# Editing an antibody Fv against human LSm5

The target is human U6 snRNA-associated Sm-like protein LSm5: AANATTNPSQLLPLELVDKCIGSRIHIVMKSDKEIVGTLLGFDDFVNMVLEDVTEFEITPEGRRITKLDQILLNGNNITMLVPGGEGPEV

The starting Fv, with VH and VL each numbered sequentially, is: VH: QVQLVQSGAEVKKPGSSVKVSCKASGGLFDYLTLHWVRQAPGQGLEYLGYIAVRDDETNYNEKFKGRVTITADKSTSTAYMELSSLRSEDTAVYYCARTYFSRFGNAFRYWGQGTMVTVSS VL: DVVMTQSPLSLPVTLGQPASISCRSSQSLVSSFGTSLLYWFQQRPGQSPRRLIYKGSNRSSGVPDRFSGSGSGTDFTLKISRVEAEDVGVYYCMQALQLPLTFGQGTKLEIK

The predicted pose of the binder on its target:
């Protein structure tokens, strides 16, 4: 179905996510936001708890940066997960 | 700050029950699994069981099945372990520890300070 | 239950020298994700356990790099490259592949 072909997070093997436990990861959301944080845990639906989070909102004027302590991300809102990422490229 | 703060020391008589609390801070309590581990004086670590808060799923070490009950109260972000029909062999420090969800890949990063339970006549 | 066997159970070490602790499981600890669900904890006198290593070889945040974990399957090793006075305590391995979670007997590290 068309829905399945447009959501890469639905296709991520849980094995890759498991390897990121305890490590910094870079997450690209379906929104215009990107998240970098330390992965503390996840479930079978790739809902994730992160800590030491930096949120980047990408705008035409540049990046807006927000610091967050600990968040829960819904797996349905994730487009891409990059192990060890430091955030959007300079 | 993530912390697990347990209730204070208890002295109990044989045949009675003890209920130890473990209050979790740092938010996201609903997504935790709270585990209980004990350590008798001079001995190693022994696992009791867990509760996964989101769905109230519990699992108990068969050694303690029938005597151990683990519960959670979302409104106070507190887990409880109750051990019934106490004997002197149950004298131990009881610890809680936590993971997120039911996956144990990042298990036991945080431990409570421990609760001494002494069972004596 | 998965049986976890540590050796040695007592480990006197000279300050500044390396230390090595072995942990063997009665069955493979490799998960369906291909990683070993083996953990190392340090318990200093009078304190709660502190996690050192998760999933066989990953060092927890705040743990000095002189601690390392290695091994896979059934045989695991915790190494301390240079023992310091603060390393005194009991070290436990734990498996988290099967319930109930089980621990090794502990290895008491002492400075001789």

All structures and effects described here are computed predictions, not measurements, and real binding may differ.

## CDR-H3 and the surrounding loops

What does VH F101V + VL K55D do? VH F101 lies against target G41, F42, D43, N47 and V49, while VL K55 forms a salt bridge and a backbone hydrogen bond with target D18.

The variant is predicted to bind far worse, and no reliable pose emerges. Valine probably fills less of the ring's space, and aspartate may repel target D18, but the two effects cannot be separated.

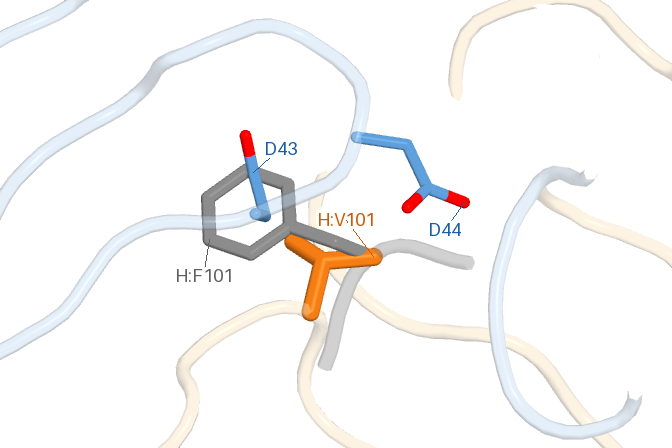
VH F101V near target D43 and D44, with the old side chain gray, the new one orange and target residues blue. The close-ups each come from a single predicted structure, whose polar contacts are dashed; the text counts only contacts that most of the models share.

How does VL F33L + L97T fare? VL F33 rests on L14, E15 and D18 of the target helix, and VL L97 has no lasting target contact.

The pair is predicted to be neutral, so the baseline stays. VL L33 covers the same helix residues and VL T97 remains unengaged, suggesting that this patch does not need an aromatic ring.

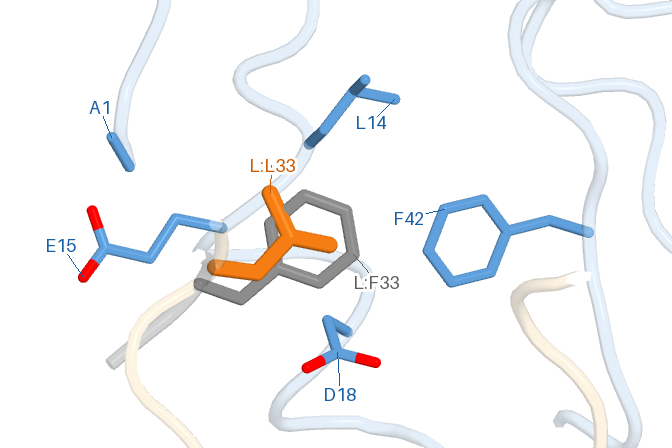
VL F33L with target A1, L14, E15, D18 and F42.

What about VH F104W + VL F33L? This repeats the edit facing the helix and enlarges VH F104, which makes no consistent contact.

Expected affinity is about the same, and neither edit is kept. VH W104 reaches target L14, F42, D43 and D44, with a backbone hydrogen bond to F42, while VH F101 loses target N47. New contacts need not bring a net gain.

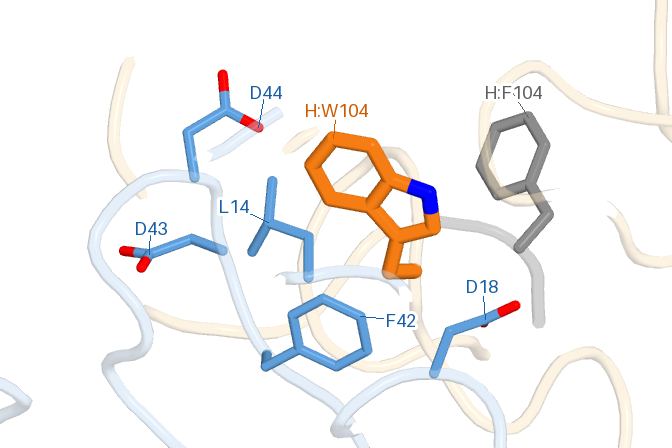
VH F104W with target L14, D18, F42, D43 and D44.

What follows from VH A52S + R103P? VH A52 does not engage the target, whereas VH R103 leans on target F42 and forms a salt bridge with D44.

The modelled interaction gets weaker, and the edits are dropped. Neither new residue holds a contact, and VL T35 loses its hydrogen bond to target D18. The missing charge pair or proline's constraint on the loop could be responsible.

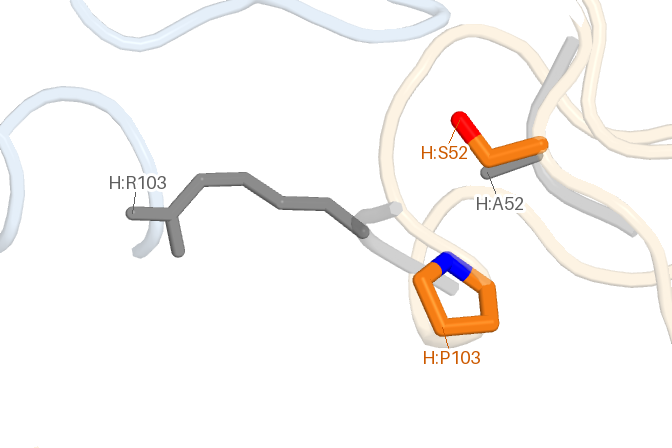
VH A52S + R103P, with no target residue close enough to draw.

Does VH V53I + VL S36R change anything? Neither original residue is in regular contact with the target.

The edits are predicted to be tolerated, without a gain, and are not retained. Both new side chains stay unengaged, but the pose shifts: VH Y50 gains a hydrogen bond to the target A2 backbone, while VL F33 loses target L14 and D18. These changes may offset each other.

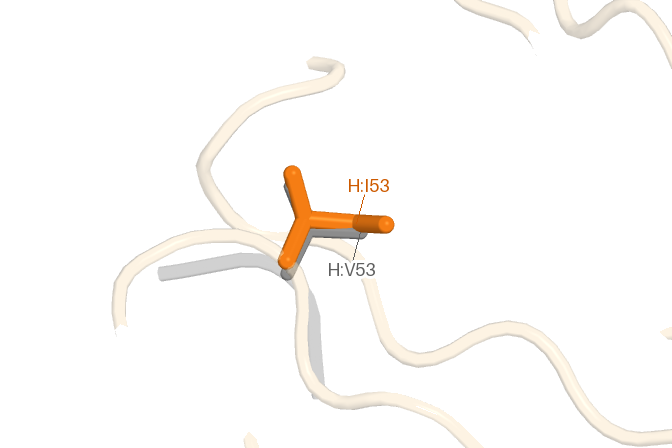
VH V53I, with no target residue within drawing range.

## CDR-H3 and the target strand around F42

What happens with VH F101W + R103F? VH F101 covers the target strand surface around G41 and V49, and VH R103 meets target F42 and D44.

This is expected to reduce affinity sharply, leaving the baseline in place. The complex has no dependable pose. Tryptophan may be too bulky for the site, and phenylalanine cannot form a salt bridge.

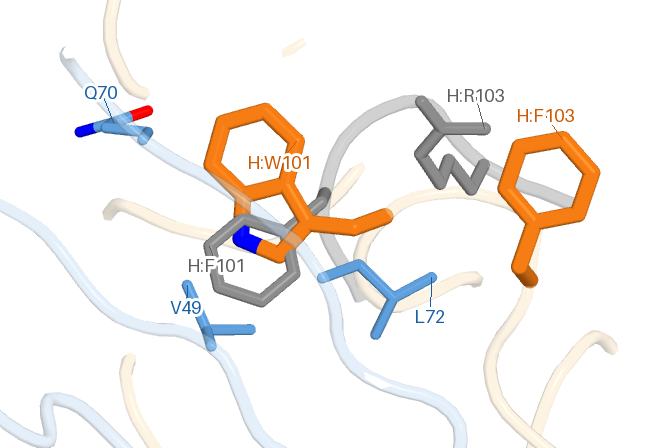
VH F101W + R103F with target V49, Q70 and L72.

And the smaller side chains of VH F101V + R103V? They replace the same strand-covering ring and the same partner of target D44.

The pair is predicted to be highly damaging and is discarded. No trustworthy pose is available, but short, branched valines plausibly lack both the ring's surface and arginine's reach and charge.

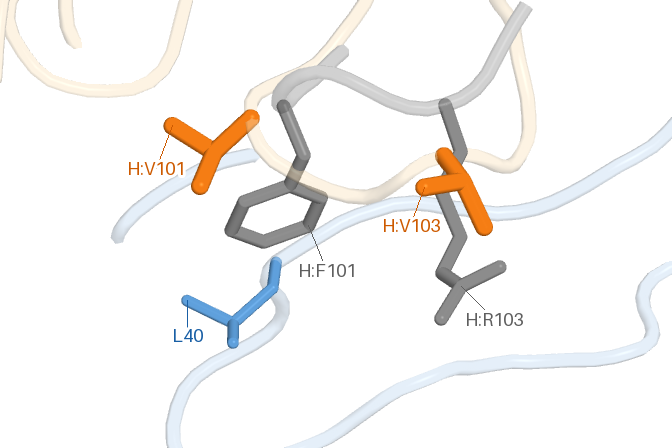
VH F101V + R103V with target L40.

## The VL side and the flanks of CDR-H3

Where does VL F33L + S36T lead? VL F33 sits on target L14, E15 and D18, while VL S36 has no persistent contact.

The variant is predicted to bind slightly better and becomes the baseline. VL L33 keeps the helix contacts, and VL T36 makes none. VL K55 trades its salt bridge with target D18 for hydrogen bonds to the target K19 and I21 backbone, while VL Y54 lets go of I21. Since VL F33L appears in earlier neutral pairs, threonine may contribute by adjusting the loop, though it is never tested alone.

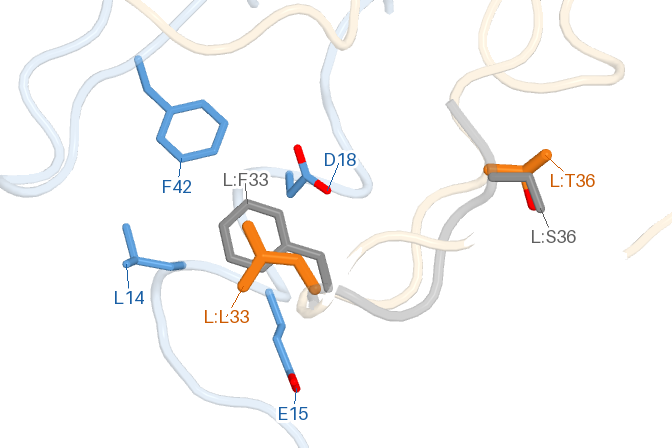
VL F33L + S36T with target L14, E15, D18 and F42.

What is the effect of VH R109P + VL Y54I? VH R109 forms a salt bridge with target E51. The framework residue VL Y54 touches target G22 and hydrogen-bonds to its backbone.

The modelled interaction gets much weaker, so the baseline stands. The pose is uncertain, but neither replacement side chain can make the original polar bond, and proline may also distort the base of CDR-H3.

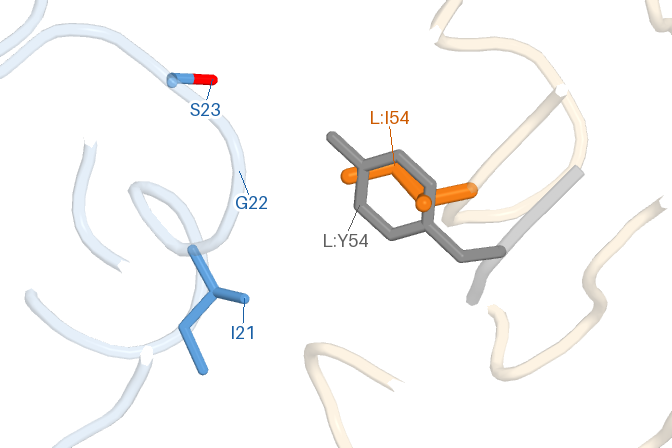
VL Y54I with target I21, G22 and S23.

How does VH S102K + F104W compare? Both positions lie in CDR-H3, and neither has a stable target contact.

The pair is expected to enhance affinity and is carried forward. Neither new residue engages the target, unlike the earlier VH W104, and VL L33 loses target E15. The contacts do not explain the gain, although extra positive charge might suit the acidic surface around target D43 and D44.

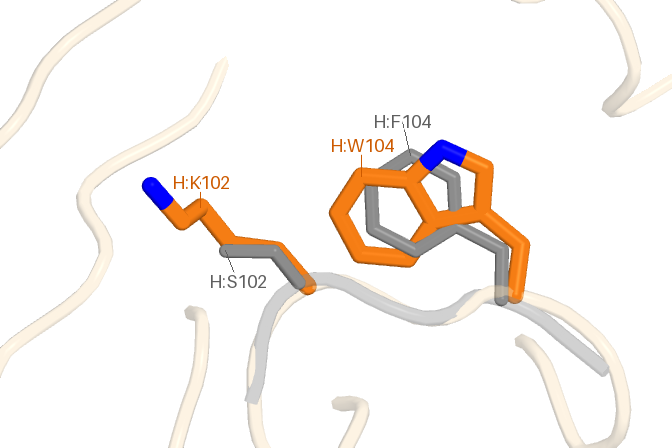
VH S102K + F104W, with no target residue near enough to show.

What comes of VL L33F + T35N? In this baseline, VL L33 touches target D18 and VL T35 hydrogen-bonds to it.

The change is predicted to be neutral and is not adopted. VL F33 spans target L14, E15 and D18, and its backbone bonds to target K19. VL N35 bonds to both the side chain and backbone of target D18. These polar bonds may do little more than replace bonds to water.

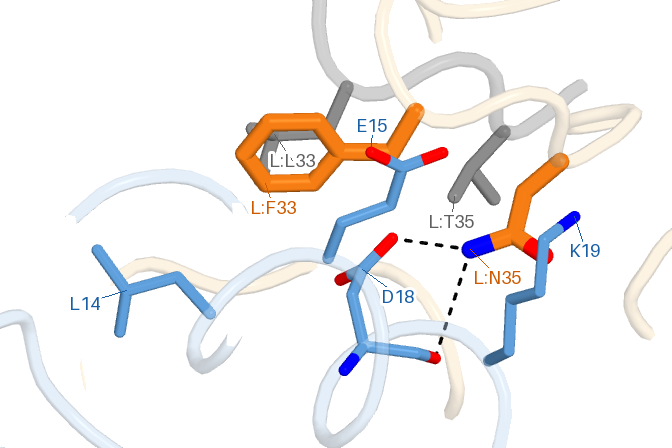
VL L33F + T35N with target L14, E15, D18 and K19.

Does VH T99S + VL L97T matter? The original residues, in CDR-H3 and CDR-L3, have no sustained contact with the target.

Together the edits are predicted to be advantageous, and both join the baseline. The new residues make no lasting contact either, so the reason is unclear. An indirect effect on loop shape is possible.

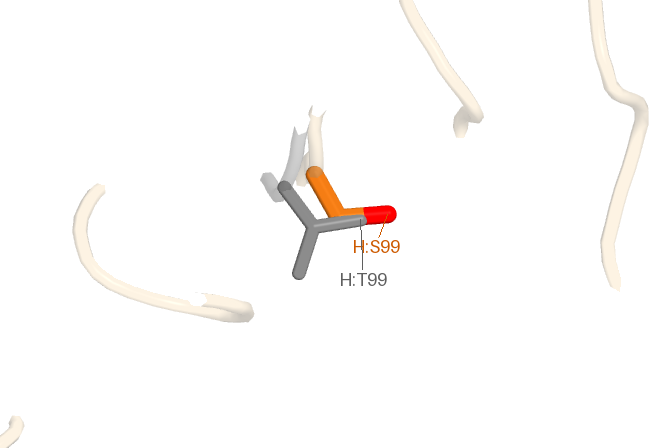
VH T99S, with no target residue close enough to appear.

## The central CDR-H3 contacts and CDR-L1

What does VH F101L + VL T35N bring? VH F101 still spans target G41, F42, D43, N47 and V49, and VL T35 bonds to target D18.

The variant is predicted to bind far worse and is set aside. VH L101 loses target G41 and N47, while VL N35 bonds to the target D18 backbone. Because VL T35N is tolerated alongside VL L33F, the likelier cause is that leucine cannot match the flat ring's coverage.

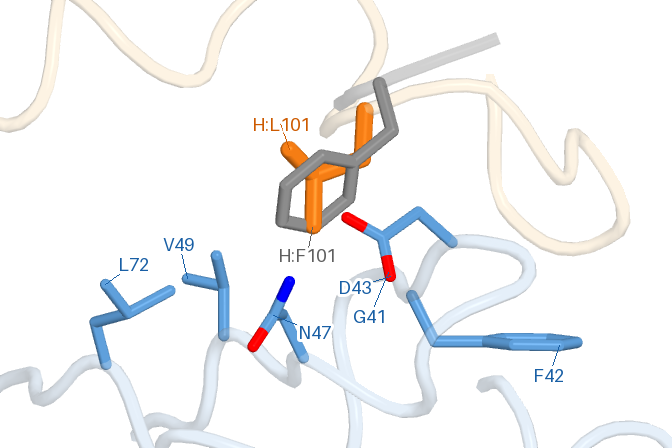
VH F101L with target G41, F42, D43, N47, V49 and L72.

How about VH Y100F + N106A? VH Y100 rests on target L40 and V49 and hydrogen-bonds to Q70. VH N106 touches target I21 and bonds to the L40 backbone.

Predicted binding hardly changes, and the baseline is retained. Both hydrogen bonds disappear while the packing survives, suggesting that nonpolar fit matters more here than these bonds do.

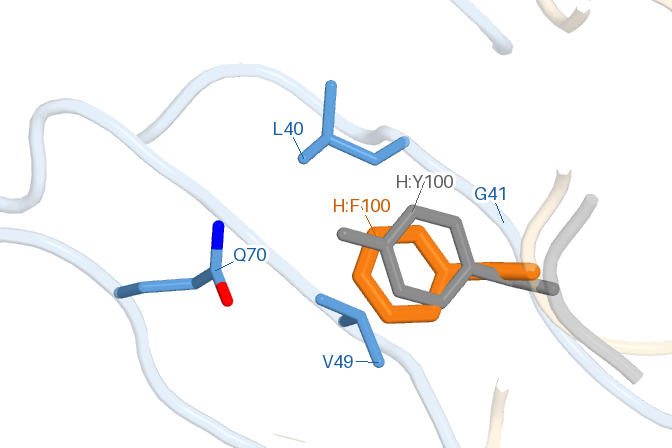
VH Y100F with target L40, G41, V49 and Q70.

How does VL L33F + T35N behave on the current baseline? VL L33 now contacts target L14, E15 and D18, and VL T35 still bonds to D18.

Again the pair is predicted to be neutral and is left out. VL F33 covers the same patch, and VL N35 adds a bond to the target D18 backbone. The helix appears to accept either pair.

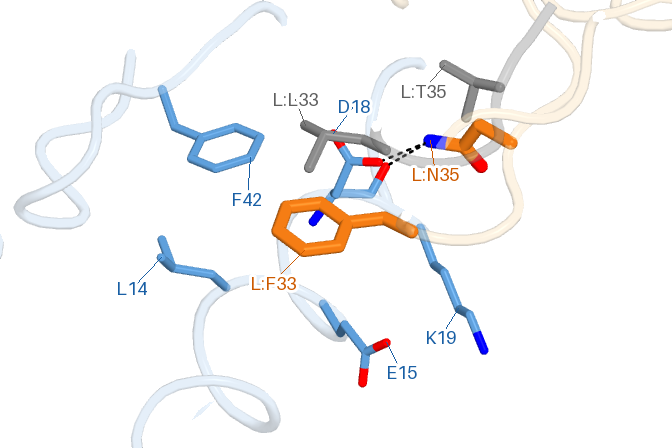
VL L33F + T35N with target L14, E15, D18, K19 and F42.

What results from VH Y100I + N106W? VH Y100 meets target L40, V49 and Q70, and VH N106 meets target I21 and the L40 backbone.

The edits are predicted to be strongly deleterious and are not kept. VH I100 touches target L40, G41 and V49, and VH W106 touches target I21, G22 and L40. The hydrogen bonds vanish, but they also do in the neutral VH Y100F + N106A. Loss of the ring at VH 100, crowding at VH 106, or both are more plausible causes.

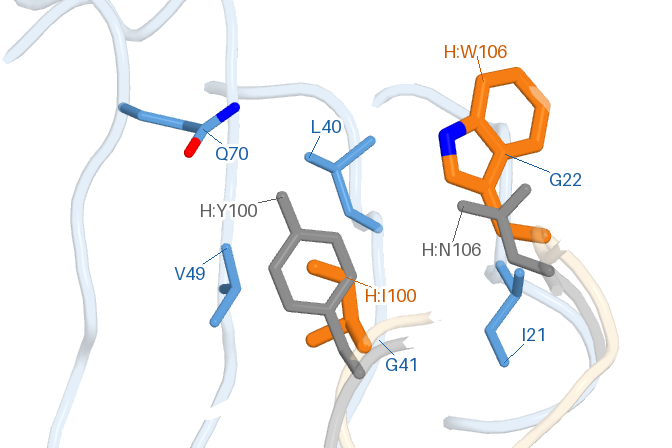
VH Y100I + N106W with target I21, G22, L40, G41, V49 and Q70.

Where does VH F101L + R103P leave the design? It replaces the ring on the target strands and the arginine paired with target D44.

Affinity is expected to fall steeply, so the baseline holds. VH L101 keeps only target F42 and V49, VH P103 is unengaged, and VH N106 loses its contacts. VH K102 picks up target F42 and D43, which suggests a rearranged loop that fits less well.

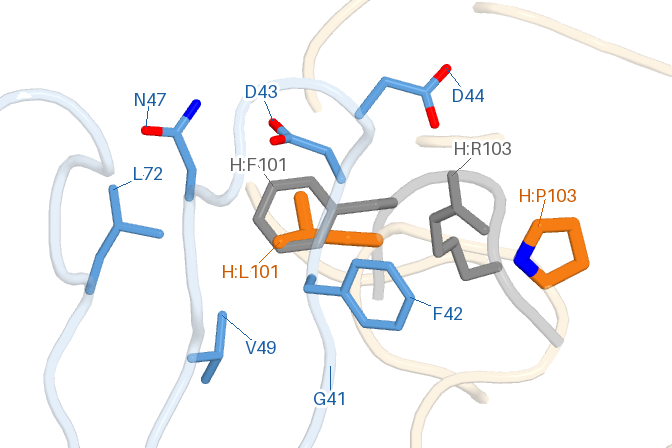
VH F101L + R103P with target G41, F42, D43, D44, N47 and V49.

What about VH Y100V + F101R? The original neighbouring rings together cover target L40 through D43, along with N47 and V49.

The modelled interaction gets far weaker, and the edits are rejected. No convincing pose remains. Arginine might seem a match for target D43, but a flexible charged chain beside a small valine probably cannot replace the aromatic surface.

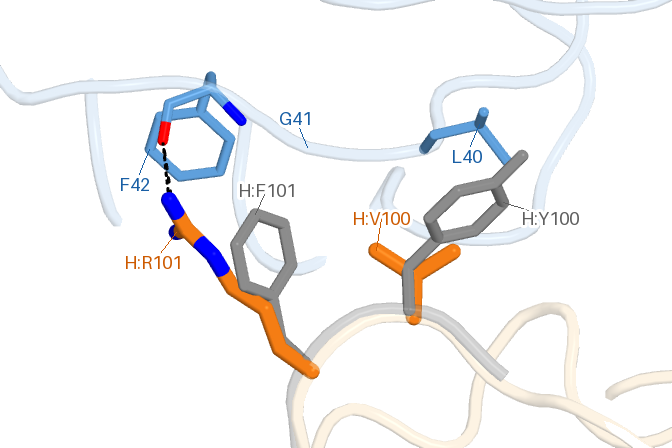
VH Y100V + F101R with target L40, G41 and F42.

## The whole interface

The best design carries VH T99S + S102K + F104W and VL F33L + S36T + L97T. It is predicted to bind far better than the start, with moderate confidence in the modelled interface.

Its sequence is: VH: QVQLVQSGAEVKKPGSSVKVSCKASGGLFDYLTLHWVRQAPGQGLEYLGYIAVRDDETNYNEKFKGRVTITADKSTSTAYMELSSLRSEDTAVYYCARSYFKRWGNAFRYWGQGTMVTVSS VL: DVVMTQSPLSLPVTLGQPASISCRSSQSLVSSLGTTLLYWFQQRPGQSPRRLIYKGSNRSSGVPDRFSGSGSGTDFTLKISRVEAEDVGVYYCMQATQLPLTFGQGTKLEIK

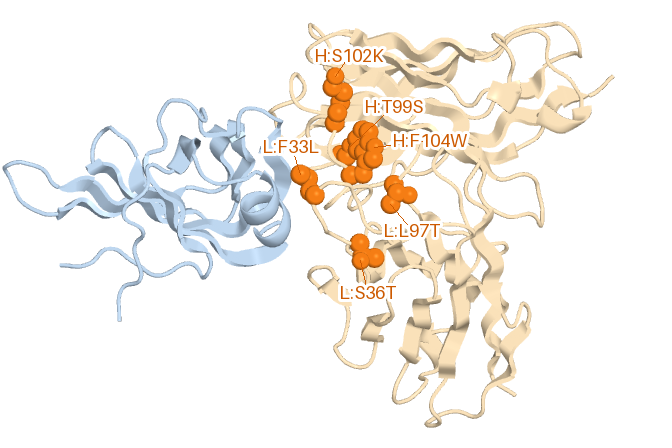
The final complex, with the target pale blue, the binder pale orange and side chains that differ from the start as orange spheres.

The predictions favor an aromatic centre in CDR-H3, laid across the target strands around L40, G41 and V49. VH 101 is best left as phenylalanine: every variant replacing it is predicted to bind far worse, although each includes a second edit. Tyrosine or phenylalanine suits VH 100, with a compact asparagine or alanine at VH 106.

Around this centre, the favored design keeps VH R54, R103 and R109 opposite target D43, D44 and E51, respectively. VH L28 and Y31 cover target V49, Q70 and L72, and VL Y54 and K55 meet the target around I21 and G22. The target helix accepts leucine or phenylalanine at VL 33, with threonine or asparagine at VL 35 bonding to target D18.

The predicted gains come from paired edits, mostly at positions without direct contacts. The predictions therefore favor preserving the centre and varying its surroundings. They disfavor combinations that remove the central rings, put a bulky residue at VH 106, replace the CDR-H3 arginines or set an acidic side chain opposite target D18.